# Fitting a helical minibinder to the sheet of a flavoprotein

An exposed β-sheet poses a mixed chemical problem: a binder must cover its nonpolar side chains while leaving nearby charges and backbone groups with either a partner or access to water. The target here, a flavoprotein from Bacillaceae, offered such a surface, with aliphatic and aromatic residues beside arginines, glutamates and a glycine-rich tail. Every structure, and every gain, loss or lack of change described below, was estimated by computation rather than measured.

Target sequence: MDNQPFRSALEAFLLAWENSSLRELETFISTDYQAREVRAGDIDAFGYEESVEGWKQGFTFVKEQQAEWEIRKLSVIPLKEDETMAILYATIVLDGKPMETGNMFFNTFKKREEGWKLVRSYIETGVAGGS

Starting binder sequence: ITEEELIRILKRVVRILRNFFEFWPDLTSSQKVALSVTAVELMVINNYPNLTEEEKELLLELTREFIRELYEDFGVSEEFLDIFMSQIRNLLYR

Computed backbone of the complex, before any changes:
Amino acid sequence: MDNQPFRSALEAFLLAWENSSLRELETFISTDYQAREVRAGDIDAFGYEESVEGWKQGFTFVKEQQAEWEIRKLSVIPLKEDETMAILYATIVLDGKPMETGNMFFNTFKKREEGWKLVRSYIETGVAGGS
Amino acid sequence: ITEEELIRILKRVVRILRNFFEFWPDLTSSQKVALSVTAVELMVINNYPNLTEEEKELLLELTREFIRELYEDFGVSEEFLDIFMSQIRNLLYR
Repeated sequence: MDNQPFRSALEAFLLAWENSSLRELETFISTDYQAREVRAGDIDAFGYEESVEGWKQGFTFVKEQQAEWEIRKLSVIPLKEDETMAILYATIVLDGKPMETGNMFFNTFKKREEGWKLVRSYIETGVAGGS
Repeated sequence: ITEEELIRILKRVVRILRNFFEFWPDLTSSQKVALSVTAVELMVINNYPNLTEEEKELLLELTREFIRELYEDFGVSEEFLDIFMSQIRNLLYR
């Protein structure tokens, strides 16, 4: 396993997200990425290309609203030697106030030769996560 | 918080965990416990920081009931349910 711990890779991923940098964020997403997203009770399944489009839309919204991301690291759960899950809660802060709900991400990263890559996500939207 | 509100939230927590356990069938019982603790902390405990002792005990009772049913469906033993409940109690009374 590479000597840089998973947490350093996770911090870089979160920095790209917090900066709304699609170019940098894309480098973390594996081309075989698979996601399931629950929105209003409906489950949507999508891969790499739809995920990049979704990130682009979210980043565009945040930039247009002059908003900010607030992302909490809830837990880091090793799954096996080369796979680790980060559970995150992401909200958008508008005019200094976090929105009432945010998204809970169960992000699985896999260690590849080029670094840790996001390979699977389960995403629950509309979650009230407290302050 | 009312019992009705707690039941509603716990049902959502269980639905999320069930969907995830079905999506990811290779999780160990220990990993399932860690996921469960994370979800309950975020969705229940963090949303109600000022519970009375009576409300805390109600929360623990209901959480055990709902999570036991989930764990039975996924073959997670009573031993791991006890570990889960110990962690929830620690978070609630910290």

The 94-residue minibinder met the sheet mainly through two helices. Helix 1 lay over target Phe106, Tyr122 and Glu124, with binder Arg12 and Arg15 forming salt bridges to the glutamate. Helix 2 ran from target Leu79 and Ile77 across Ile87 and Tyr89 to the tail. All mutations were in the binder, and each mutant was built on and compared with the working design, the best variant up to that point.

## The far end of helix 2 and the polar residues of helix 1

Met43Ser sharply reduced predicted binding. The methionine, on helix 2, had only grazed target Val127 and Ala128, and the mutant could not be placed reliably on the target. Serine offers less nonpolar surface and supports helices less well, which may have mattered, but such light contacts did not explain so large a loss.

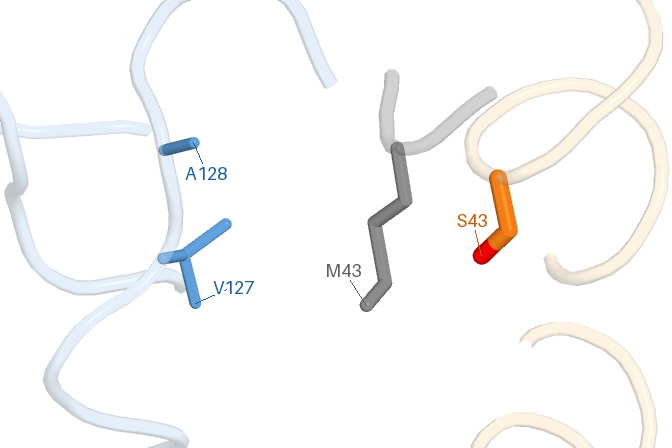
Met43Ser beside target Val127 and Ala128, with the old side chain in gray, the new one in orange and target residues in blue. Here and below, any dashes link polar atoms that lie close in one sampled model; the text goes by what most predictions agree on, which may be fewer bonds.

Asn19Arg was strongly disfavored by the calculation. On helix 1, the asparagine had rested against target Tyr122 and hydrogen-bonded to it. No dependable arrangement emerged with arginine, so it can only be inferred that a long, positively charged side chain suited this spot poorly.

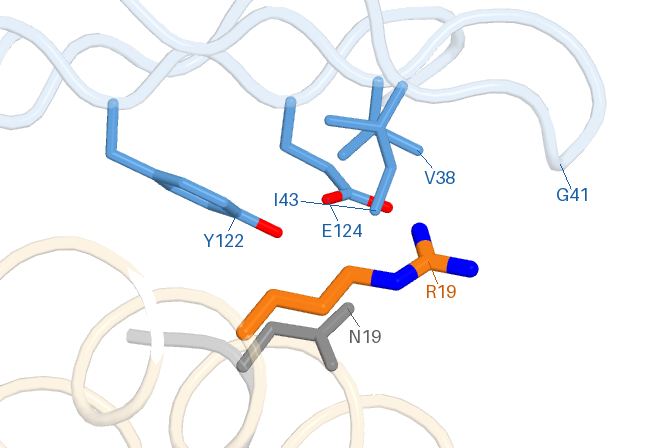
Asn19Arg with target Val38, Ile43, Tyr122 and Glu124.

Arg12Gln gave a far poorer predicted binder. This helix 1 arginine had paired with target Glu124 and hydrogen-bonded to the backbone of Thr125 and Gly126. Glutamine is shorter and uncharged, so losing that network was a plausible cause in this background, although the mutant's binding mode was too uncertain to inspect.

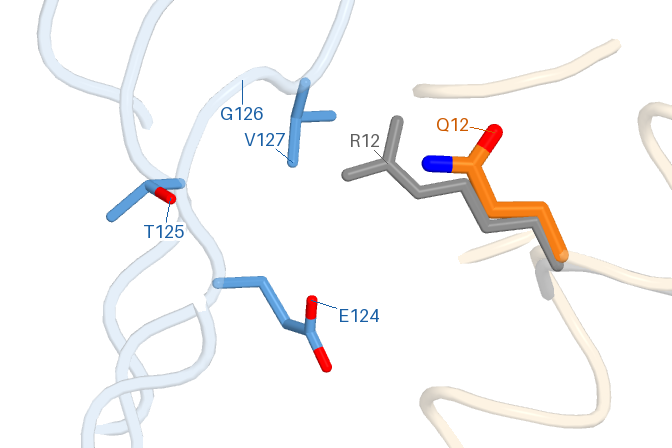
Arg12Gln with target Glu124, Thr125, Gly126 and Val127.

## The nonpolar face of the sheet and its borders

With Ala34Tyr and Asn47Gly together on helix 2, predicted affinity fell steeply. Tyrosine kept the alanine's contact with target Ile77, but glycine gave up the hydrogen bonds to the backbone of target Ala128 and Gly130. Elsewhere, binder Arg12 and Asn19 lost hydrogen bonds to target Gly126 and Tyr122, respectively, while binder Trp24 gained contacts with target Glu83 and Met85. This suggested a shifted interface, for which neither mutation could be blamed alone. The starting sequence remained the working design.

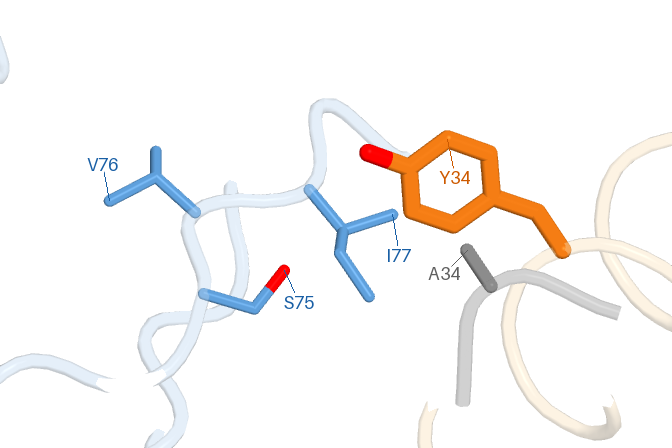
Ala34Tyr with target Ser75, Val76 and Ile77.

Phe23Tyr improved predicted binding and was carried forward. At the end of helix 1, phenylalanine had touched target Arg36 and Tyr122, whereas tyrosine lay against Arg36 alone. A hydroxyl may suit the polar surroundings of an arginine, but no new hydrogen bond appeared, and the contacts left the gain unexplained.

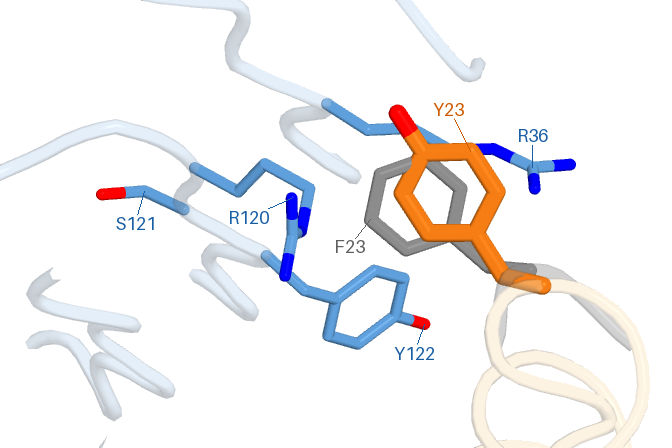
Phe23Tyr with target Arg36, Arg120, Ser121 and Tyr122.

The mutant combining Leu35Ile and Leu59Val was predicted to bind better, and it became the working design. On helix 2, isoleucine retained the leucine's contacts with target Ile77, Ile87 and Phe106 and added Met85. Binder Tyr23 also settled against target Tyr122. Branching closer to the backbone may have fitted this nonpolar patch better. Position 59, on helix 3, had no lasting target contact in either form, but an indirect contribution could not be excluded.

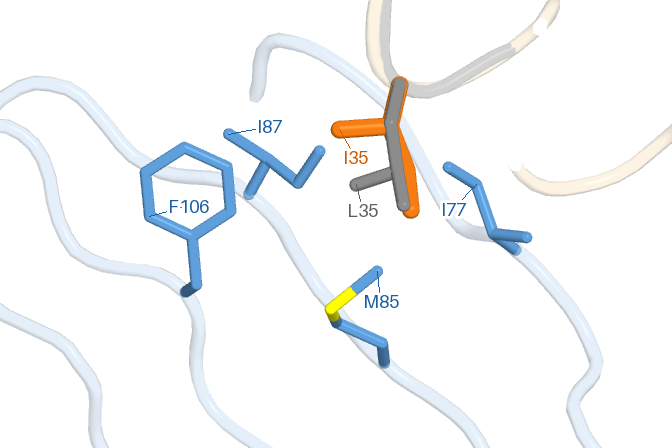
Leu35Ile with target Ile77, Met85, Ile87 and Phe106.

Gln31His with Leu42Phe left predicted binding essentially unchanged, and the pair was not kept. Histidine held on to target Leu79 but lacked the glutamine's contact with Ile77 and its hydrogen bond to the Pro78 backbone. Farther along helix 2, phenylalanine covered target Leu74, Tyr89 and Met104, as leucine had, while contact with the tail thinned. The retained packing was apparently sufficient.

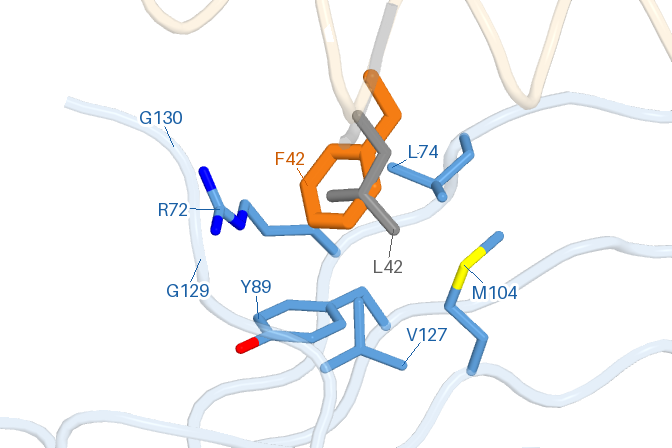
Leu42Phe with target Leu74, Tyr89, Met104 and Gly129.

The calculation was indifferent to Leu42Trp with Asn47Ser, and neither was adopted. Tryptophan stayed on target Leu74, Tyr89 and Gly129, exchanging Met104 for Arg72 and Gly130. Serine lost the asparagine's hold on the tail. Meanwhile, binder Met43 moved from target Val127 to Met104, and binder Asn19 regained its hydrogen bond to target Tyr122, so gains and losses may have balanced.

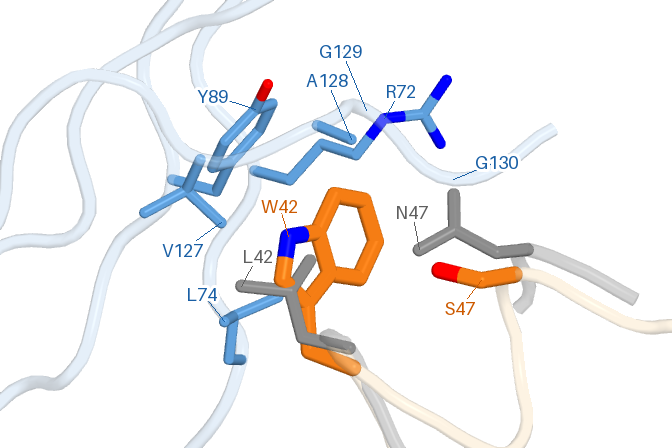
Leu42Trp and Asn47Ser with target Arg72, Leu74, Tyr89 and Val127 through Gly130.

The reversal Tyr23Phe made no appreciable difference to predicted affinity, so tyrosine stayed. Both rings lay against target Arg36 and Tyr122, and with phenylalanine, binder Asn19 again hydrogen-bonded to that tyrosine. The earlier advantage of the hydroxyl therefore seemed to depend on the surrounding sequence.

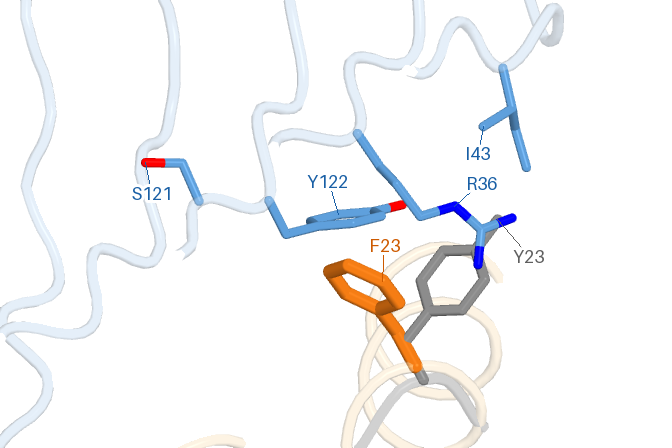
Tyr23Phe with target Arg36, Ile43, Ser121 and Tyr122.

Combining Arg12Lys and Ile35Tyr greatly reduced predicted binding. Lysine preserved the charge but lost the salt bridge to target Glu124 and the backbone hydrogen bonds, merely brushing Gly126. Tyrosine met the same nonpolar residues as isoleucine, yet binder Ile16 left target Phe106, and binder Gln31 lost its hydrogen bond to target Leu79. The bulky ring may have wedged the surfaces apart, though its effect could not be separated from the lysine's.

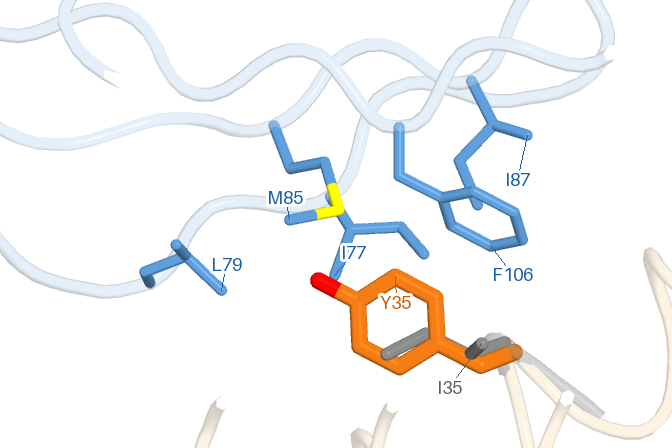
Ile35Tyr with target Ile77, Leu79, Met85, Ile87 and Phe106.

## The target's tail and the patch around its Phe106

After Asn47Gln, predicted affinity held steady, and asparagine was retained. The longer amide still hydrogen-bonded to the backbone of target Ala128 and touched Gly129, trading the bond to Gly130 for packing against Ala128. A glycine-rich tail can probably adapt to side chains of different reach.

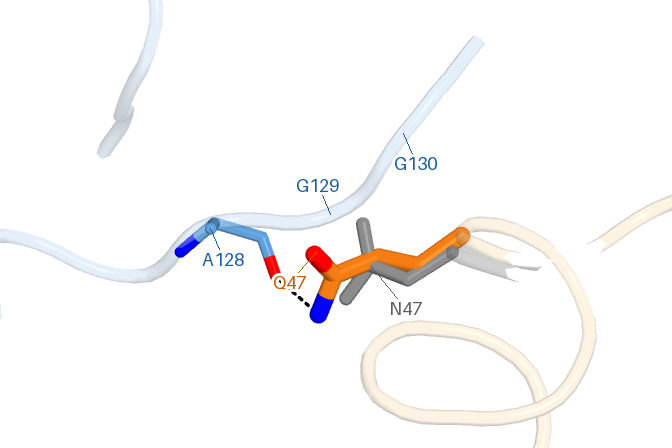
Asn47Gln with target Ala128, Gly129 and Gly130.

Phe20Val was favored by the calculation and entered the working design. On helix 1, valine kept the ring's contacts with target Phe106 and Tyr122 but no longer reached Met85. Binder Asn19 recovered its hydrogen bond to target Tyr122, while binder Tyr23 left that residue for target Arg120, packing against it and hydrogen-bonding through its own backbone. The smaller side chain may have let the helix seat more comfortably, a reminder that more bulk need not mean a better fit.

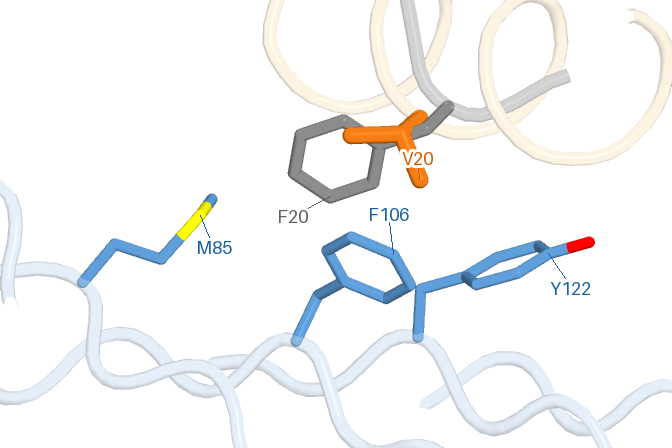
Phe20Val with target Met85, Phe106 and Tyr122.

Ile35Val was predicted to bind about as well as the working design and was set aside. Valine still touched target Phe106 but fell short of Ile77, Met85 and Ile87. The contacts did not explain why this cost so little, and they cautioned against crediting the earlier gain to the Met85 contact alone.

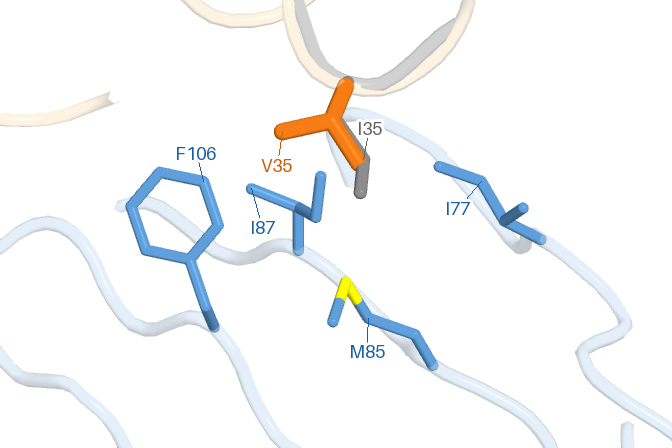
Ile35Val with target Ile77, Met85, Ile87 and Phe106.

Predicted binding was about the same with Asn46Ser, which was not carried forward. The asparagine, late in helix 2, had only skimmed target Arg72, Gly129 and Gly130. Serine sat against Gly130 and hydrogen-bonded to its backbone. Such a bond at a rim often just replaces one to water, which could explain the lack of benefit.

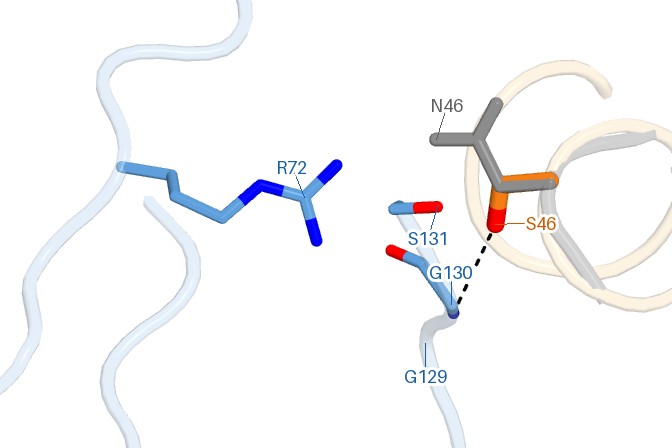
Asn46Ser with target Arg72, Gly129, Gly130 and Ser131.

## The flanks of the two helices

Ala34Phe was neutral in the calculation, so alanine remained. The ring touched target Ile77, as the methyl group had. Binder Trp24 gained a hydrogen bond to target Thr108, while binder Thr38 and Asn47 lost packing against target Ser75 and Gly129, respectively. Since a ring was tolerated here, bulk alone seemed unlikely to explain the earlier result for Ala34Tyr with Asn47Gly.

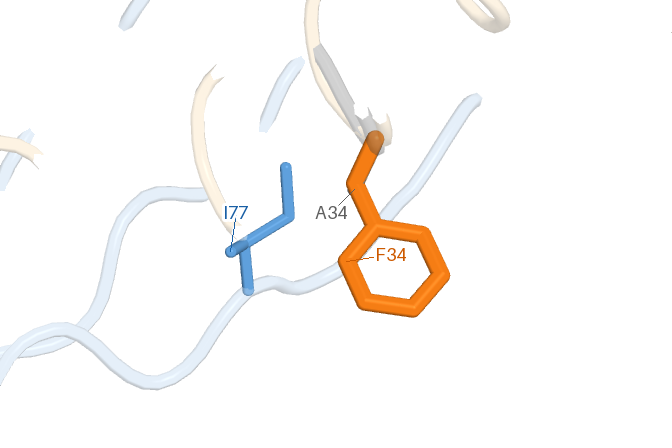
Ala34Phe with target Ile77.

Met43Ile neither raised nor lowered predicted affinity appreciably and was not kept. In the working design, methionine now rested on target Val127, and isoleucine did likewise. Set beside the serine mutant, made in an earlier background, this suggested that nonpolar character mattered more than exact shape.

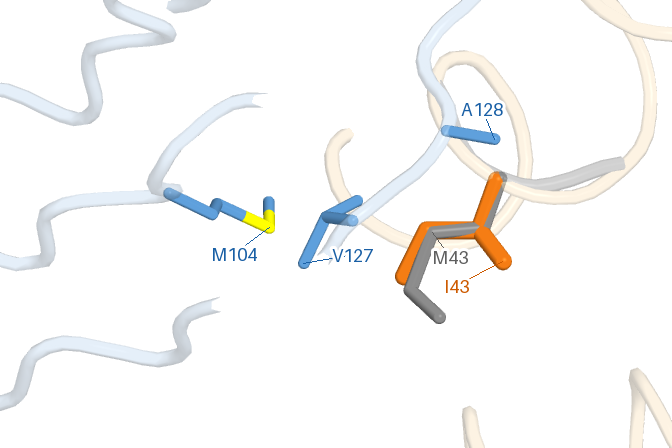
Met43Ile with target Met104, Val127 and Ala128.

Asn19Tyr gave a comparable predicted binder, and the working design stood. Tyrosine lay against target Tyr122 without the asparagine's hydrogen bond. That bond thus appeared replaceable, making its loss an unlikely sole cause of the arginine result at this position.

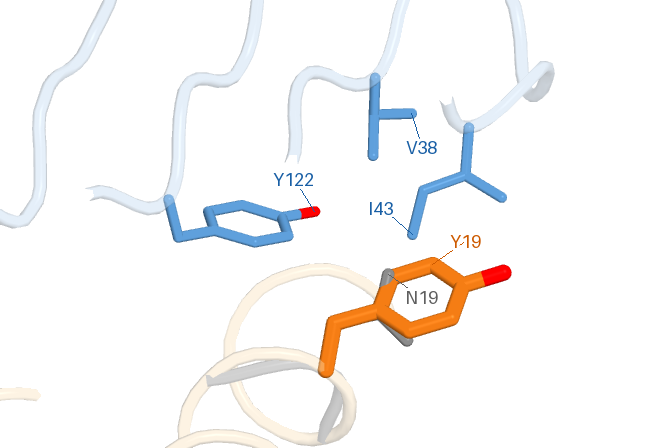
Asn19Tyr with target Val38, Ile43 and Tyr122.

Arg12Ser together with Trp24Phe left predicted binding about level, and neither was retained. Serine lost all of the arginine's target contacts, but binder Arg15 took up a salt bridge with target Glu124, and binder Tyr23 hydrogen-bonded to the backbone of target Gln34 and Ala35. In the loop after helix 1, phenylalanine preserved the tryptophan's contacts with target Met85, Phe106 and Arg120 through Tyr122, missing Thr108. The new polar contacts may have compensated for the arginine. Binder Arg15 was probably not the whole explanation, since it had also paired with the glutamate in the starting design, where Arg12Gln was strongly disfavored.

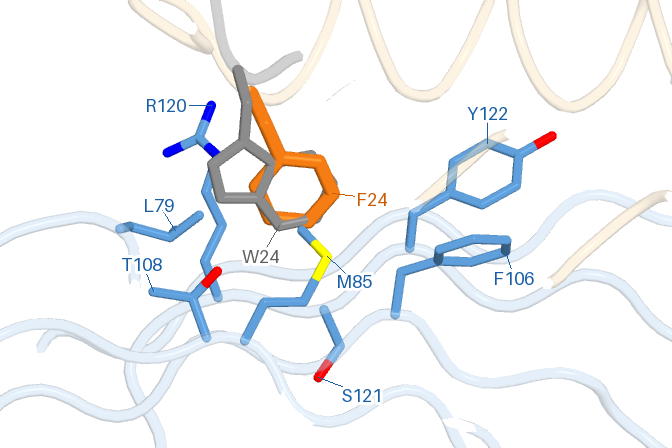
Trp24Phe with target Met85, Phe106, Thr108, Arg120 and Tyr122.

Asn19Ile had no clear effect on predicted affinity and was not adopted. Isoleucine gave up the hydrogen bond to target Tyr122 but stayed against its ring and also reached target Ile43. Added nonpolar contact may have offset the missing bond.

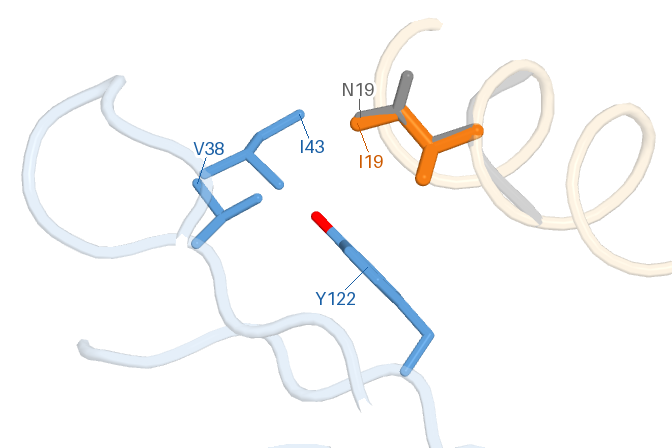
Asn19Ile with target Val38, Ile43 and Tyr122.

## The interface as a whole

The best design of the series carried Phe20Val, Phe23Tyr, Leu35Ile and Leu59Val. It was a far better predicted binder than the start, and its interface was modelled with confidence.

Final binder sequence: ITEEELIRILKRVVRILRNVFEYWPDLTSSQKVAISVTAVELMVINNYPNLTEEEKELVLELTREFIRELYEDFGVSEEFLDIFMSQIRNLLYR

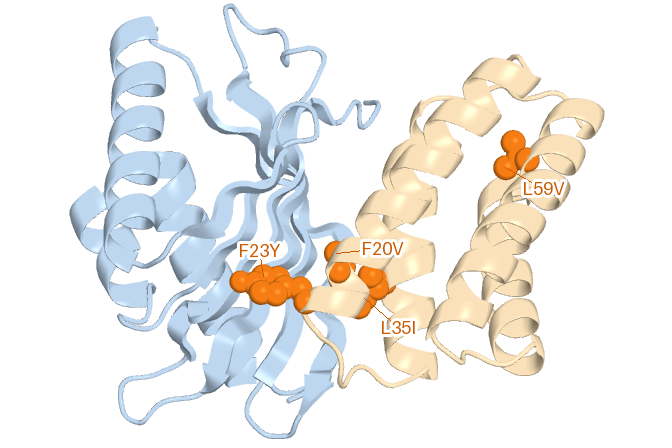
The final complex, with the target in pale blue, the binder in pale orange and the side chains that differ from the start as orange spheres.

The predictions favored a nonpolar center of moderate bulk. Binder Ile16, Val20 and Ile35 gathered around target Phe106, with an aromatic residue, tryptophan or phenylalanine, beside them at position 24. Valine was preferred to phenylalanine at binder position 20, and isoleucine or valine served at 35. Tyrosine at 23 matched or bettered phenylalanine near target Arg36. Along helix 2, binder Gln31 and Thr38 supplied both packing and hydrogen bonds, position 42 accepted leucine or an aromatic ring over target Leu74 and Tyr89, and position 43 suited methionine or isoleucine.

At the polar edge, the calculation favored keeping an arginine paired with target Glu124, usually binder Arg12. Binder position 19 accepted the uncharged asparagine, tyrosine or isoleucine against target Tyr122, while an extra hydrogen bond to the tail brought no evident benefit. The changes to avoid, according to these predictions, were arginine at 19, serine at 43, removal of Arg12 without compensating contacts, and the combinations of Ala34Tyr with Asn47Gly and Arg12Lys with Ile35Tyr.